# Mutating a nanobody against a Deinococcus HEPN domain-containing protein

Target, a HEPN domain-containing protein from Deinococcus (possibly a single domain of it): MTPFEKARISLQAALQLLKASPSAQAHNQVVHHLHDAHDLIRPETKSGSTGQPFEPLKPKLLSFSQYQRHATEARDHTQEALDELEFMLEEGISAEWVNSIADSIHEAYEKL

Starting nanobody, numbered sequentially rather than by an antibody scheme: EVQLVESGGGLVQAGGSLRLSCVASGIIDEGFLRAWYRQPPGNERDWVATISLFNTGYADSVKGRFTVSRDNAKNTLYLQMNSLEPEDTATYYCWDYHQKIWGQGTLVTVSS

Structure prediction before any mutation:
């Protein structure tokens, strides 16, 4: 299984949790799945300014109230990342789309 | 339920320009990935352009001539088509990757 196919699985897992009833365990699991998906695709990203892969997502302090307030936004960005990944796999892999997927994951992660 | 309605098609001379619009109604917060496809007379539907939150992509045949954009406040996707050629003659369709729905299409005819 390619890193992109593994990232798809992680994004699907995050999305399922974001659609379900909130819990502290779900919050932790979503953050973990988003981090894993980002790490899997990050090596194929390329920063326009440095030419290097994107940096790893930074660890964050989890707040369940933040999760409850922003889960819908995080869900939307997770769905965007999944849709982009599926589009890219169908139409052809490119660095521009990998960057966009990574940015969508980062947005979802930041909301949580 | 989301509905997509295309407009702006018509008859234009080769070398001319048109701007197509696709207005979306309904639930629009669950994804940002949308595309233009086209179906030439008697042929299969072909990918033209895709826009996401962070990126745009184009088929080689339209790159440099067509520009996809969106106005989120109006829930409207645009396709600016410049330097039109007779080979661009087709029915143009809007596609939403999340909802997996098509619009009704708008006909573009480019005369030589």
């Amino acid at each position: 299984m390619t890193p992109f196919e593994k990232a798809r699985i992680s994004l699907q897992a995050a999305l399922q949790l974001l659609k379900a009833s909130p819990s502290a365990q779900a919050h932790n699991q979503v953050v973990h799945h988003l981090h894993d998906a980002h790490d899997l695709i990050r090596p194929e990203t390329k920063s326009g300014s440095t030419g290097q892969p994107f940096e790893p997502l930074k660890p964050k302090l989890l707040s369940f109230s933040q999760y409850q307030r922003h889960a819908t936004e995080a869900r939307d960005h997770t769905q965007e990342a999944l849709d982009e990944l599926e589009f890219m796999l169908e139409e052809g892999i490119s660095a521009e789309w990998v960057n966009s997927i990574a940015d969508s994951i980062h947005e979802a992660y930041e909301k949580l | 339920e989301v509905q997509l309605v295309e407009s702006g098609g018509g008859l234009v001379q080769a070398g001319g320009s048109l701007r197509l619009s696709c207005v979306a109604s309904g639930i629009i917060d669950e994804g940002f990935l949308r595309a233009w496809y086209r179906q030439p007379p008697g042929n299969e539907r072909d990918w033209v352009a895709t826009i996401s939150l962070f990126n745009t992509g184009y088929a080689d045949s339209v790159k440099g001539r067509f520009t996809v954009s969106r106005d989120n406040a109006k829930n409207t996707l645009y396709l600016q088509m410049n330097s039109l050629e007779p080979e661009d003659t087709a029915t143009y369709y809007c596609w939403d990757y999340h909802q997996k729905i098509w619009g009704q299409g708008t006909l573009v005819t480019v005369s030589s």

Nothing here is measured experimentally: all structures and binding effects are computational predictions.

## 1. F54→Y + Y97→R

The binder's F54, in CDR2, packs against target S100, D103, S104 and E107, and its Y97, in CDR3, against target F87. Think of this pair as roughly neutral for predicted binding; the starting design remains the running best.

Y54 hydrogen-bonds to target H77, and R97 forms salt bridges with target E86 and E90. Losses elsewhere, including binder E30's salt bridge to target R75, may offset these gains.

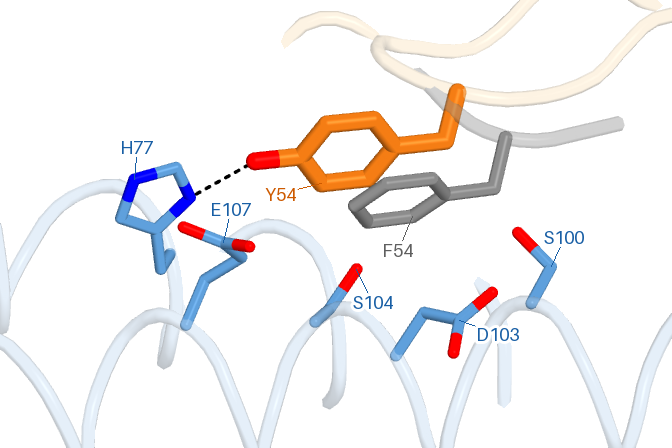
F54→Y, with the old side chain gray, the new one orange, and target H77, S100, D103, S104 and E107 blue. Only one of the repeated predictions is pictured each time, with dashes for its possible hydrogen bonds; the text goes by what most predictions agree on, which may be fewer bonds.

## 2. F32→A + L33→F + F54→Y

Binder F32 and L33, in CDR1, make backbone hydrogen bonds to target E80, and L33 packs against target D83, E84, F87 and W97. F54 lies by target S104. This variant is a weaker predicted binder than the running best and is dropped.

No reliable pose emerges. Y54 was tolerated in variant 1, so suspicion falls on the CDR1 mutations.

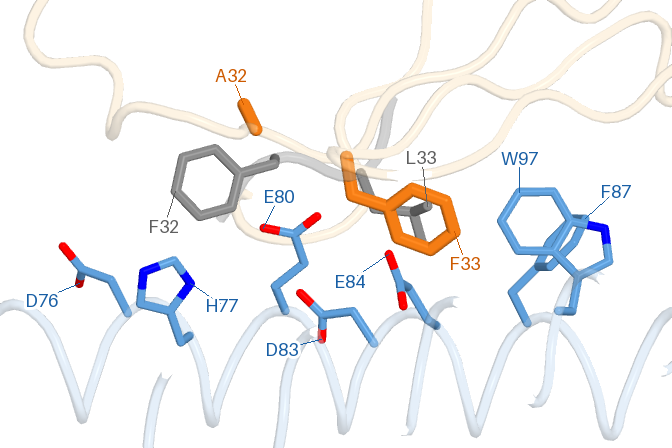
L33→F and F32→A, with target residues including E80, D83, F87 and W97.

## 3. T56→L

Binder T56, in CDR2, only grazes target W97. The variant is predicted to engage the target about as strongly as the running best, and is not kept.

Leucine also just brushes W97, so its extra hydrophobic surface probably goes unused.

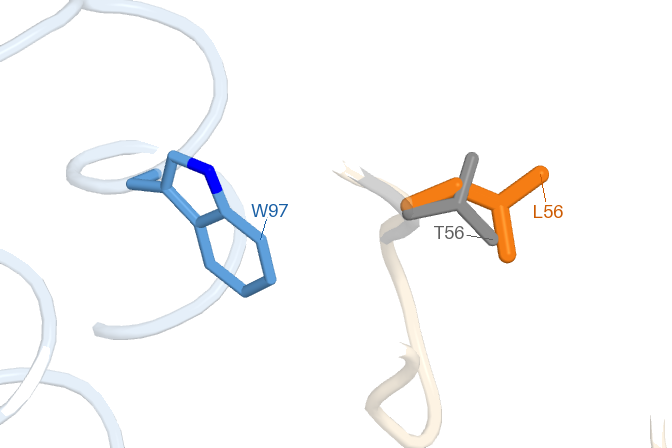
T56→L beside target W97.

## 4. E30→N + T50→Y

Binder E30, in CDR1, pairs with target R75, while T50, in CDR2, rests on target F87 and W97. The prediction reads: probably a much worse binder. Neither mutation is kept.

The complex cannot be modelled with confidence. Losing the charge or crowding the target's aromatic rings could be responsible.

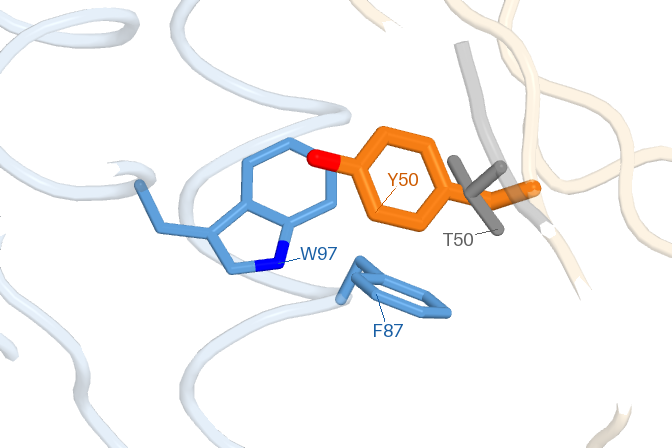
T50→Y beside target F87 and W97.

## 5. L53→Y + N55→L

In the binder's CDR2, L53 makes a backbone hydrogen bond to target E80. N55 bonds to the backbone of target E96 and packs against E96, W97 and S100. The predicted complex is about as tight as with the running best, which stays.

Y53 adds packing on target H77 and E80, while L55 keeps its neighbors but loses the hydrogen bond. These effects may cancel.

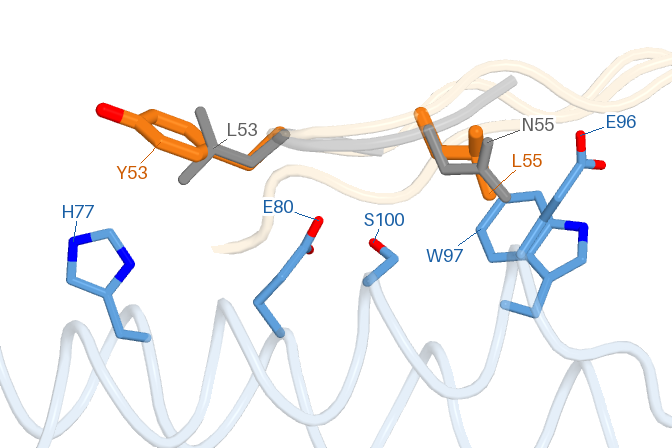
N55→L and L53→Y, with target H77, E80, E96, W97 and S100.

## 6. S52→R

Binder S52, in CDR2, hydrogen-bonds to target E84 and S100 and packs against E84 and W97. With arginine, the binder's predicted hold is far weaker, so serine stays.

There is no trustworthy pose. Although the nearby target surface is acidic, a long, charged side chain may not fit this spot.

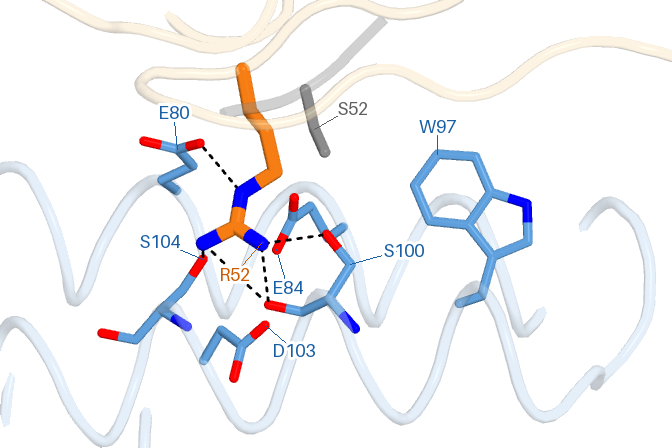
S52→R, with target residues including E80, E84, W97 and S100.

## 7. D29→I + T50→R + G57→A

Binder D29, in CDR1, skims target D76, and G57, in CDR2, skims target W97. T50 sits on target F87 and W97. Think of this set as a large downgrade to predicted binding; it is discarded.

The binder's placement becomes uncertain. T50→R is a plausible culprit, since it alters the most substantial contact.

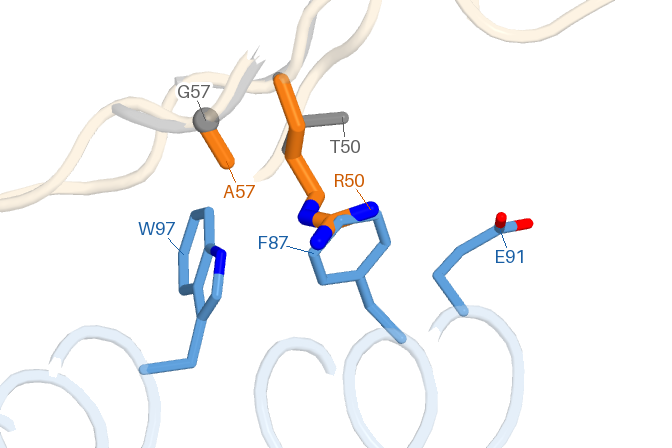
T50→R and G57→A near target F87, E91 and W97, with the variant laid onto the earlier design's pose.

## 8. T50→R + S52→N

Binder T50 and S52 both touch target W97, with T50 also on F87 and S52 bonded to E84 and S100. This variant is a far weaker predicted binder than the running best and is set aside.

No dependable pose is found, and the effects of the two mutations cannot be separated here.

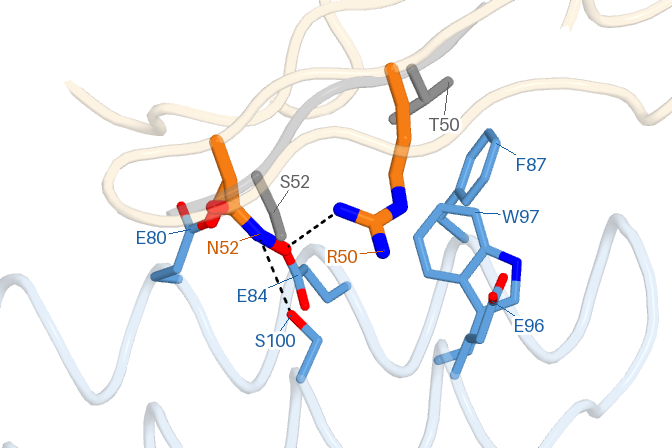
S52→N and T50→R, with target residues including E84, F87, W97 and S100.

## 9. D29→R + T50→I + G57→R

Binder D29 and G57 lightly touch target D76 and W97, respectively, and T50 packs on target F87 and W97. The variant is predicted to engage the target less strongly than the running best, which stands.

I50 keeps the aromatic packing, R57 forms a salt bridge with target E96 and a hydrogen bond to S100, and R29 finds no steady partner. The pose also shifts, bringing binder D46 near target E91 and breaking binder F32's backbone bond to target E80. That repulsion and lost bond may outweigh the gains.

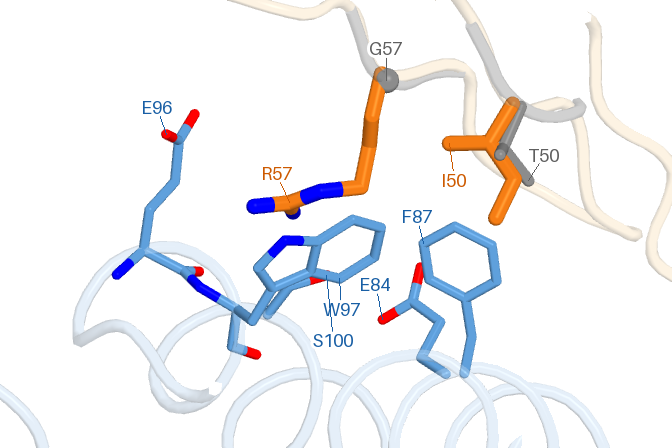
G57→R and T50→I near target E84, F87, E96, W97 and S100, with the old binder laid onto the new pose.

## 10. G31→V + L53→K + H98→Y

Binder G31, in CDR1, grazes target E80, to which L53's backbone bonds. Binder H98, in CDR3, packs on target Q79. The prediction reads: probably a much worse binder. All three mutations are dropped.

The pose is too uncertain to explain why, though replacing glycine with branched valine can strain a loop.

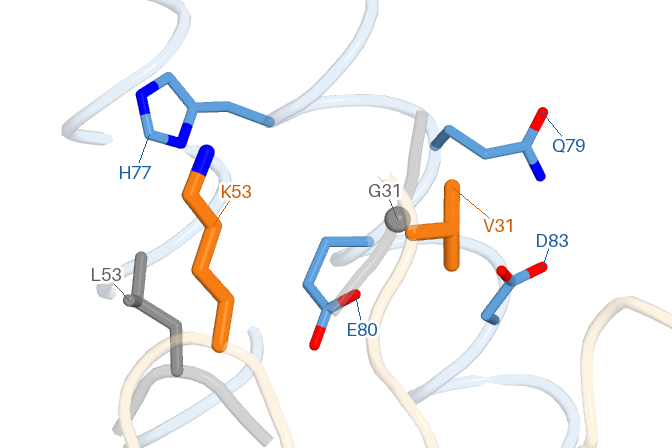
L53→K and G31→V, with target H77, Q79, E80 and D83.

## 11. T50→R

Binder T50, lying against target F87 and W97, now changes alone. The predicted complex is far looser than with the running best, so threonine stays.

No credible pose forms, and this mutation could suffice to explain variants 7 and 8. With isoleucine preserving the packing in variant 9, the site appears to suit compact, uncharged side chains.

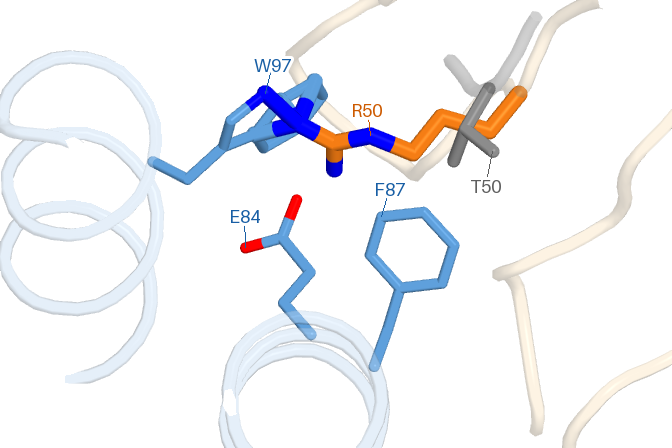
T50→R, with target E84, F87 and W97.

## 12. L33→T + T56→H + Y97→I

Binder L33 packs on target D83, E84, F87 and W97; binder T56 grazes target W97, and binder Y97 leans on target F87. The variant's predicted hold is weaker, and it is not kept.

Its pose is unresolved. Shrinking two side chains around target F87 may leave that ring poorly covered.

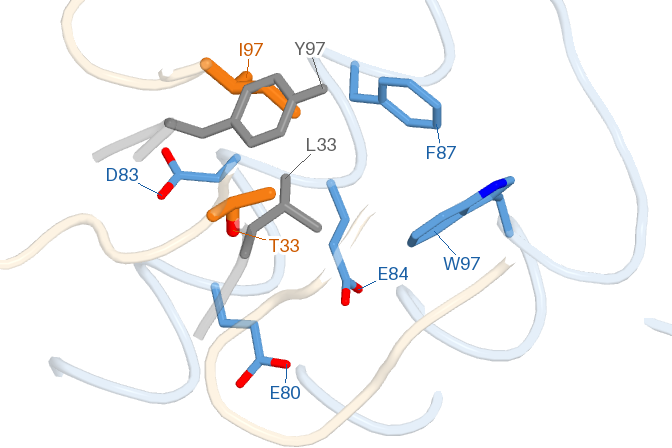
L33→T and Y97→I, with target E80, D83, E84, F87 and W97.

## 13. E30→V + F54→L

Binder E30 forms the salt bridge to target R75, and F54 covers target S100, D103, S104 and E107. Think of this pair as a downgrade to predicted binding; the running best is unchanged.

No convincing pose shows whether the lost charge or the lost ring matters more.

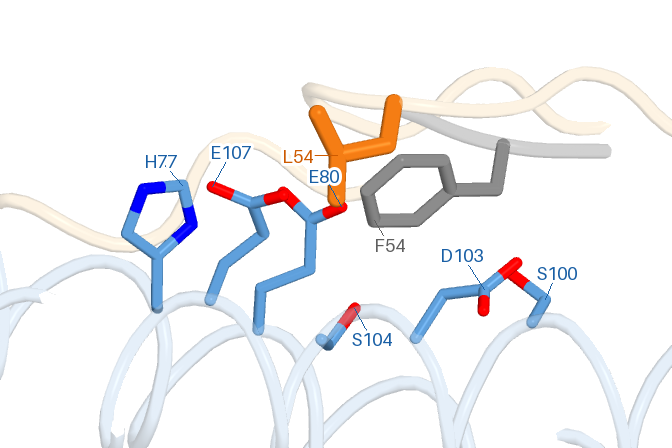
F54→L, with target residues including S100, D103, S104 and E107.

## 14. S52→N

Binder S52, hydrogen-bonded to target E84 and S100, changes on its own. This variant is a far weaker predicted binder than the running best and is discarded.

The binder finds no clear placement. Asparagine can also hydrogen-bond, but its larger amide may not match the geometry that serine satisfies.

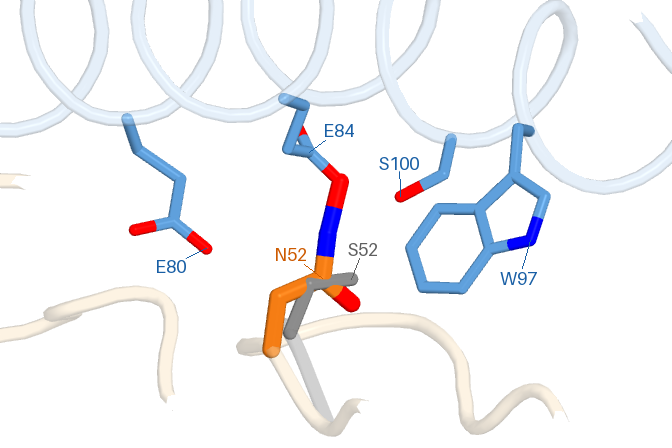
S52→N, with target E80, E84, W97 and S100.

## 15. S52→L

Again the mutation replaces binder S52, the partner of target E84, W97 and S100. The variant is predicted to engage the target more strongly and becomes the running best.

The pose shifts, and L52 packs against target E80, D83, E84 and W97. Binder Y37 gains packing on target E91, W47 on target W97, and L53 on target D76. Binder E30's salt bridge and F32's backbone bond are lost.

Leucine and asparagine are similar in size, so nonpolar character probably makes the difference. Even glutamates offer hydrocarbon stems to pack against.

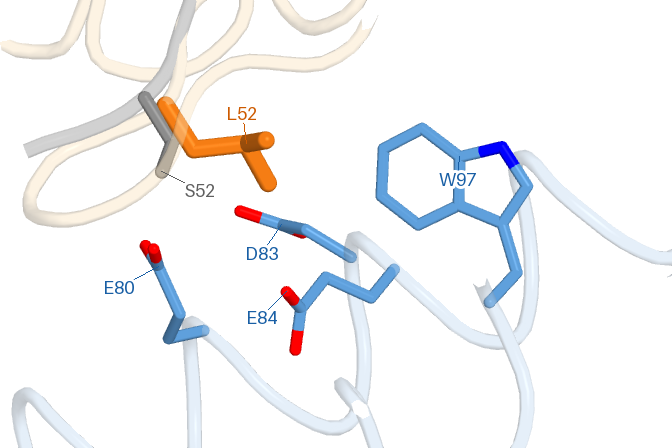
S52→L near target E80, D83, E84 and W97, with the old binder laid onto the new pose.

## 16. F54→K + N55→R + G57→Y

In the shifted pose, binder F54 packs on target D76, H77 and E80, N55 hydrogen-bonds to target E80 and E84, and G57 grazes target W97. The prediction reads: probably a much worse binder. Only S52→L carries forward.

No reliable pose remains. Added positive charge probably cannot replace the fitted ring and hydrogen bonds, though Y57 could also be at fault.

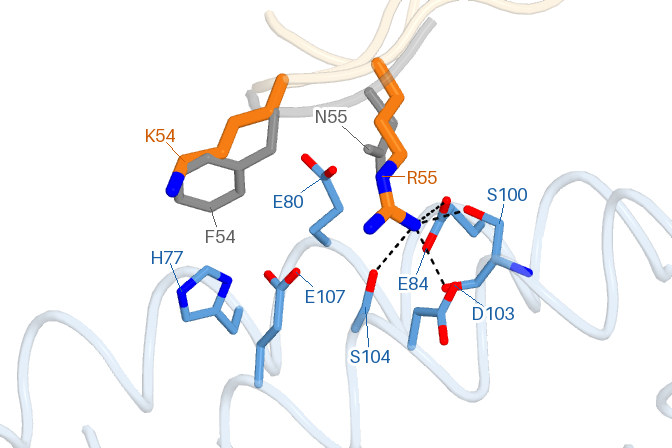
N55→R and F54→K, with target residues including H77, E80, E84 and S104.

## 17. L53→R + G57→H

Binder L53 packs on target D76 and bonds to E80 through its backbone, while G57 hardly reaches target W97. The predicted complex is far tighter, and this variant becomes the running best.

R53 keeps leucine's contacts and puts positive charge near acidic D76. H57 packs on target W97 and hydrogen-bonds to target E84 and S100, the partners serine 52 once had. Binder N55 also gains a bond to target S104. Either mutation or both may drive the gain.

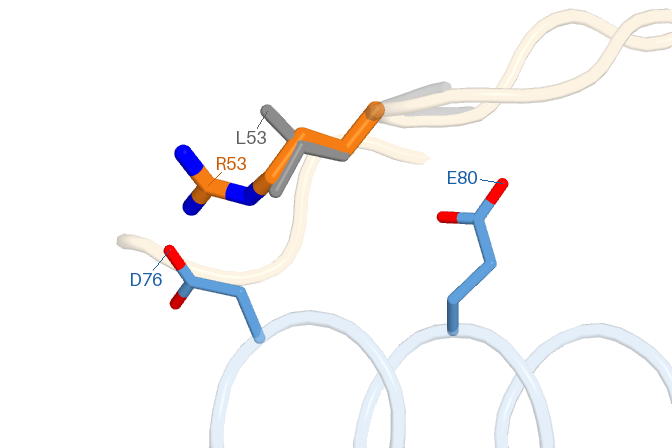
L53→R, with target D76 and E80.

## 18. I28→Q + Y97→F + K100→R

Binder I28, in CDR1, has no steady target contact. In CDR3, Y97 now only skims target E86, F87 and E90, and K100 skims E90. The variant's predicted hold is stronger, making it the running best.

F97 packs against all three target residues, perhaps settling closer without the hydroxyl, and R100 forms a salt bridge with target E90. Q28 still lacks a partner, so the CDR3 mutations are the likelier contributors.

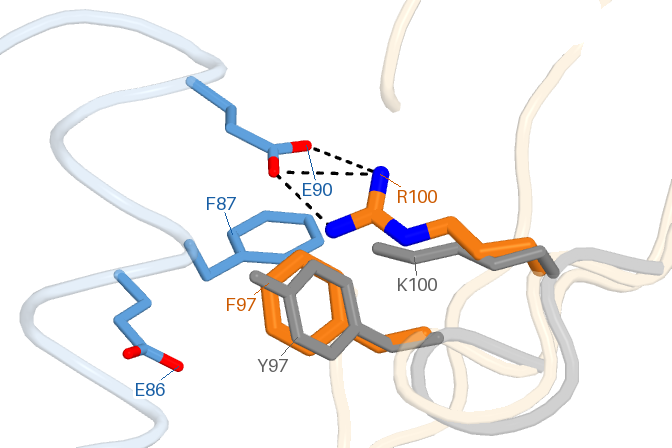
Y97→F and K100→R, with target E86, F87 and E90.

## 19. H57→T

Binder H57 hydrogen-bonds to target E84 and S100 and packs on target W97. Think of this mutation as a large downgrade to predicted binding; histidine stays.

T57 still touches target W97 but makes neither hydrogen bond, and binder L52 loses its packing on target D83. Threonine is probably too short to reach histidine's polar partners.

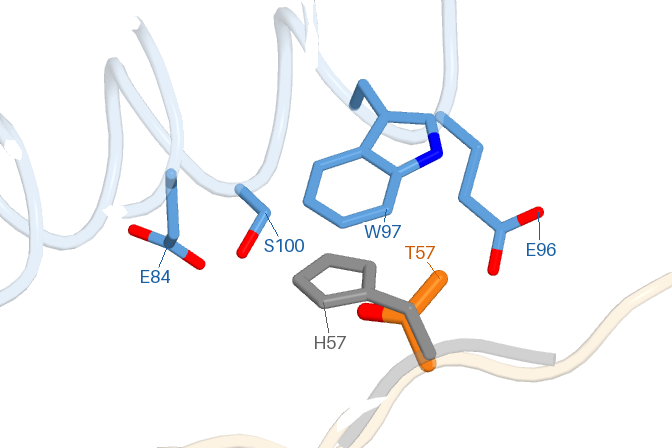
H57→T, with target E84, E96, W97 and S100.

## The best design and what the predictions favor

Variant 18 is the overall best, carrying I28→Q + S52→L + L53→R + G57→H + Y97→F + K100→R. It has a confidently modelled interface and is predicted to bind far better than the starting design.

Its sequence: EVQLVESGGGLVQAGGSLRLSCVASGIQDEGFLRAWYRQPPGNERDWVATILRFNTHYADSVKGRFTVSRDNAKNTLYLQMNSLEPEDTATYYCWDFHQRIWGQGTLVTVSS

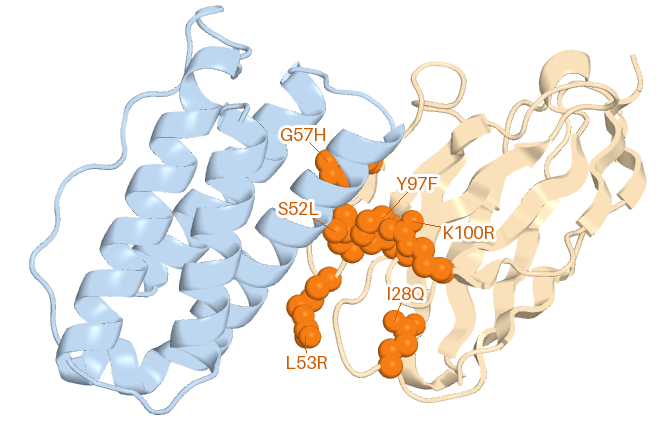
The whole final complex, with the target pale blue, the binder pale orange, and side chains that differ from the start as orange spheres.

The target offers an acidic, helical surface surrounding aromatic F87 and W97. The predictions favor covering those rings with largely nonpolar side chains, here binder L33, A35, W47, T50 and F97, and keeping position 50 compact and uncharged.

CDR2 carries much of the interface. The single mutations support leucine at binder position 52, against target E80, D83 and E84, and histidine at 57, reaching target E84 and S100. Binder F54 supplies a ring against target H77, N55 supplies hydrogen bonds, and the backbone of 53 to 55 anchors target E80.

Positive charge appears useful where it can reach an acid without disturbing packing. In the final model, binder R53 pairs with target D76, R100 with E90, and K63 with E96, though none of these is tested alone. Binder Y37 and H98 add hydrogen bonds to target E91 and D83, respectively.

The predictions argue against arginine at binder position 50, arginine or asparagine at 52, and threonine at 57. Less certainly, they discourage replacing L33, removing the ring at 54, or bringing binder acids close to the target's own.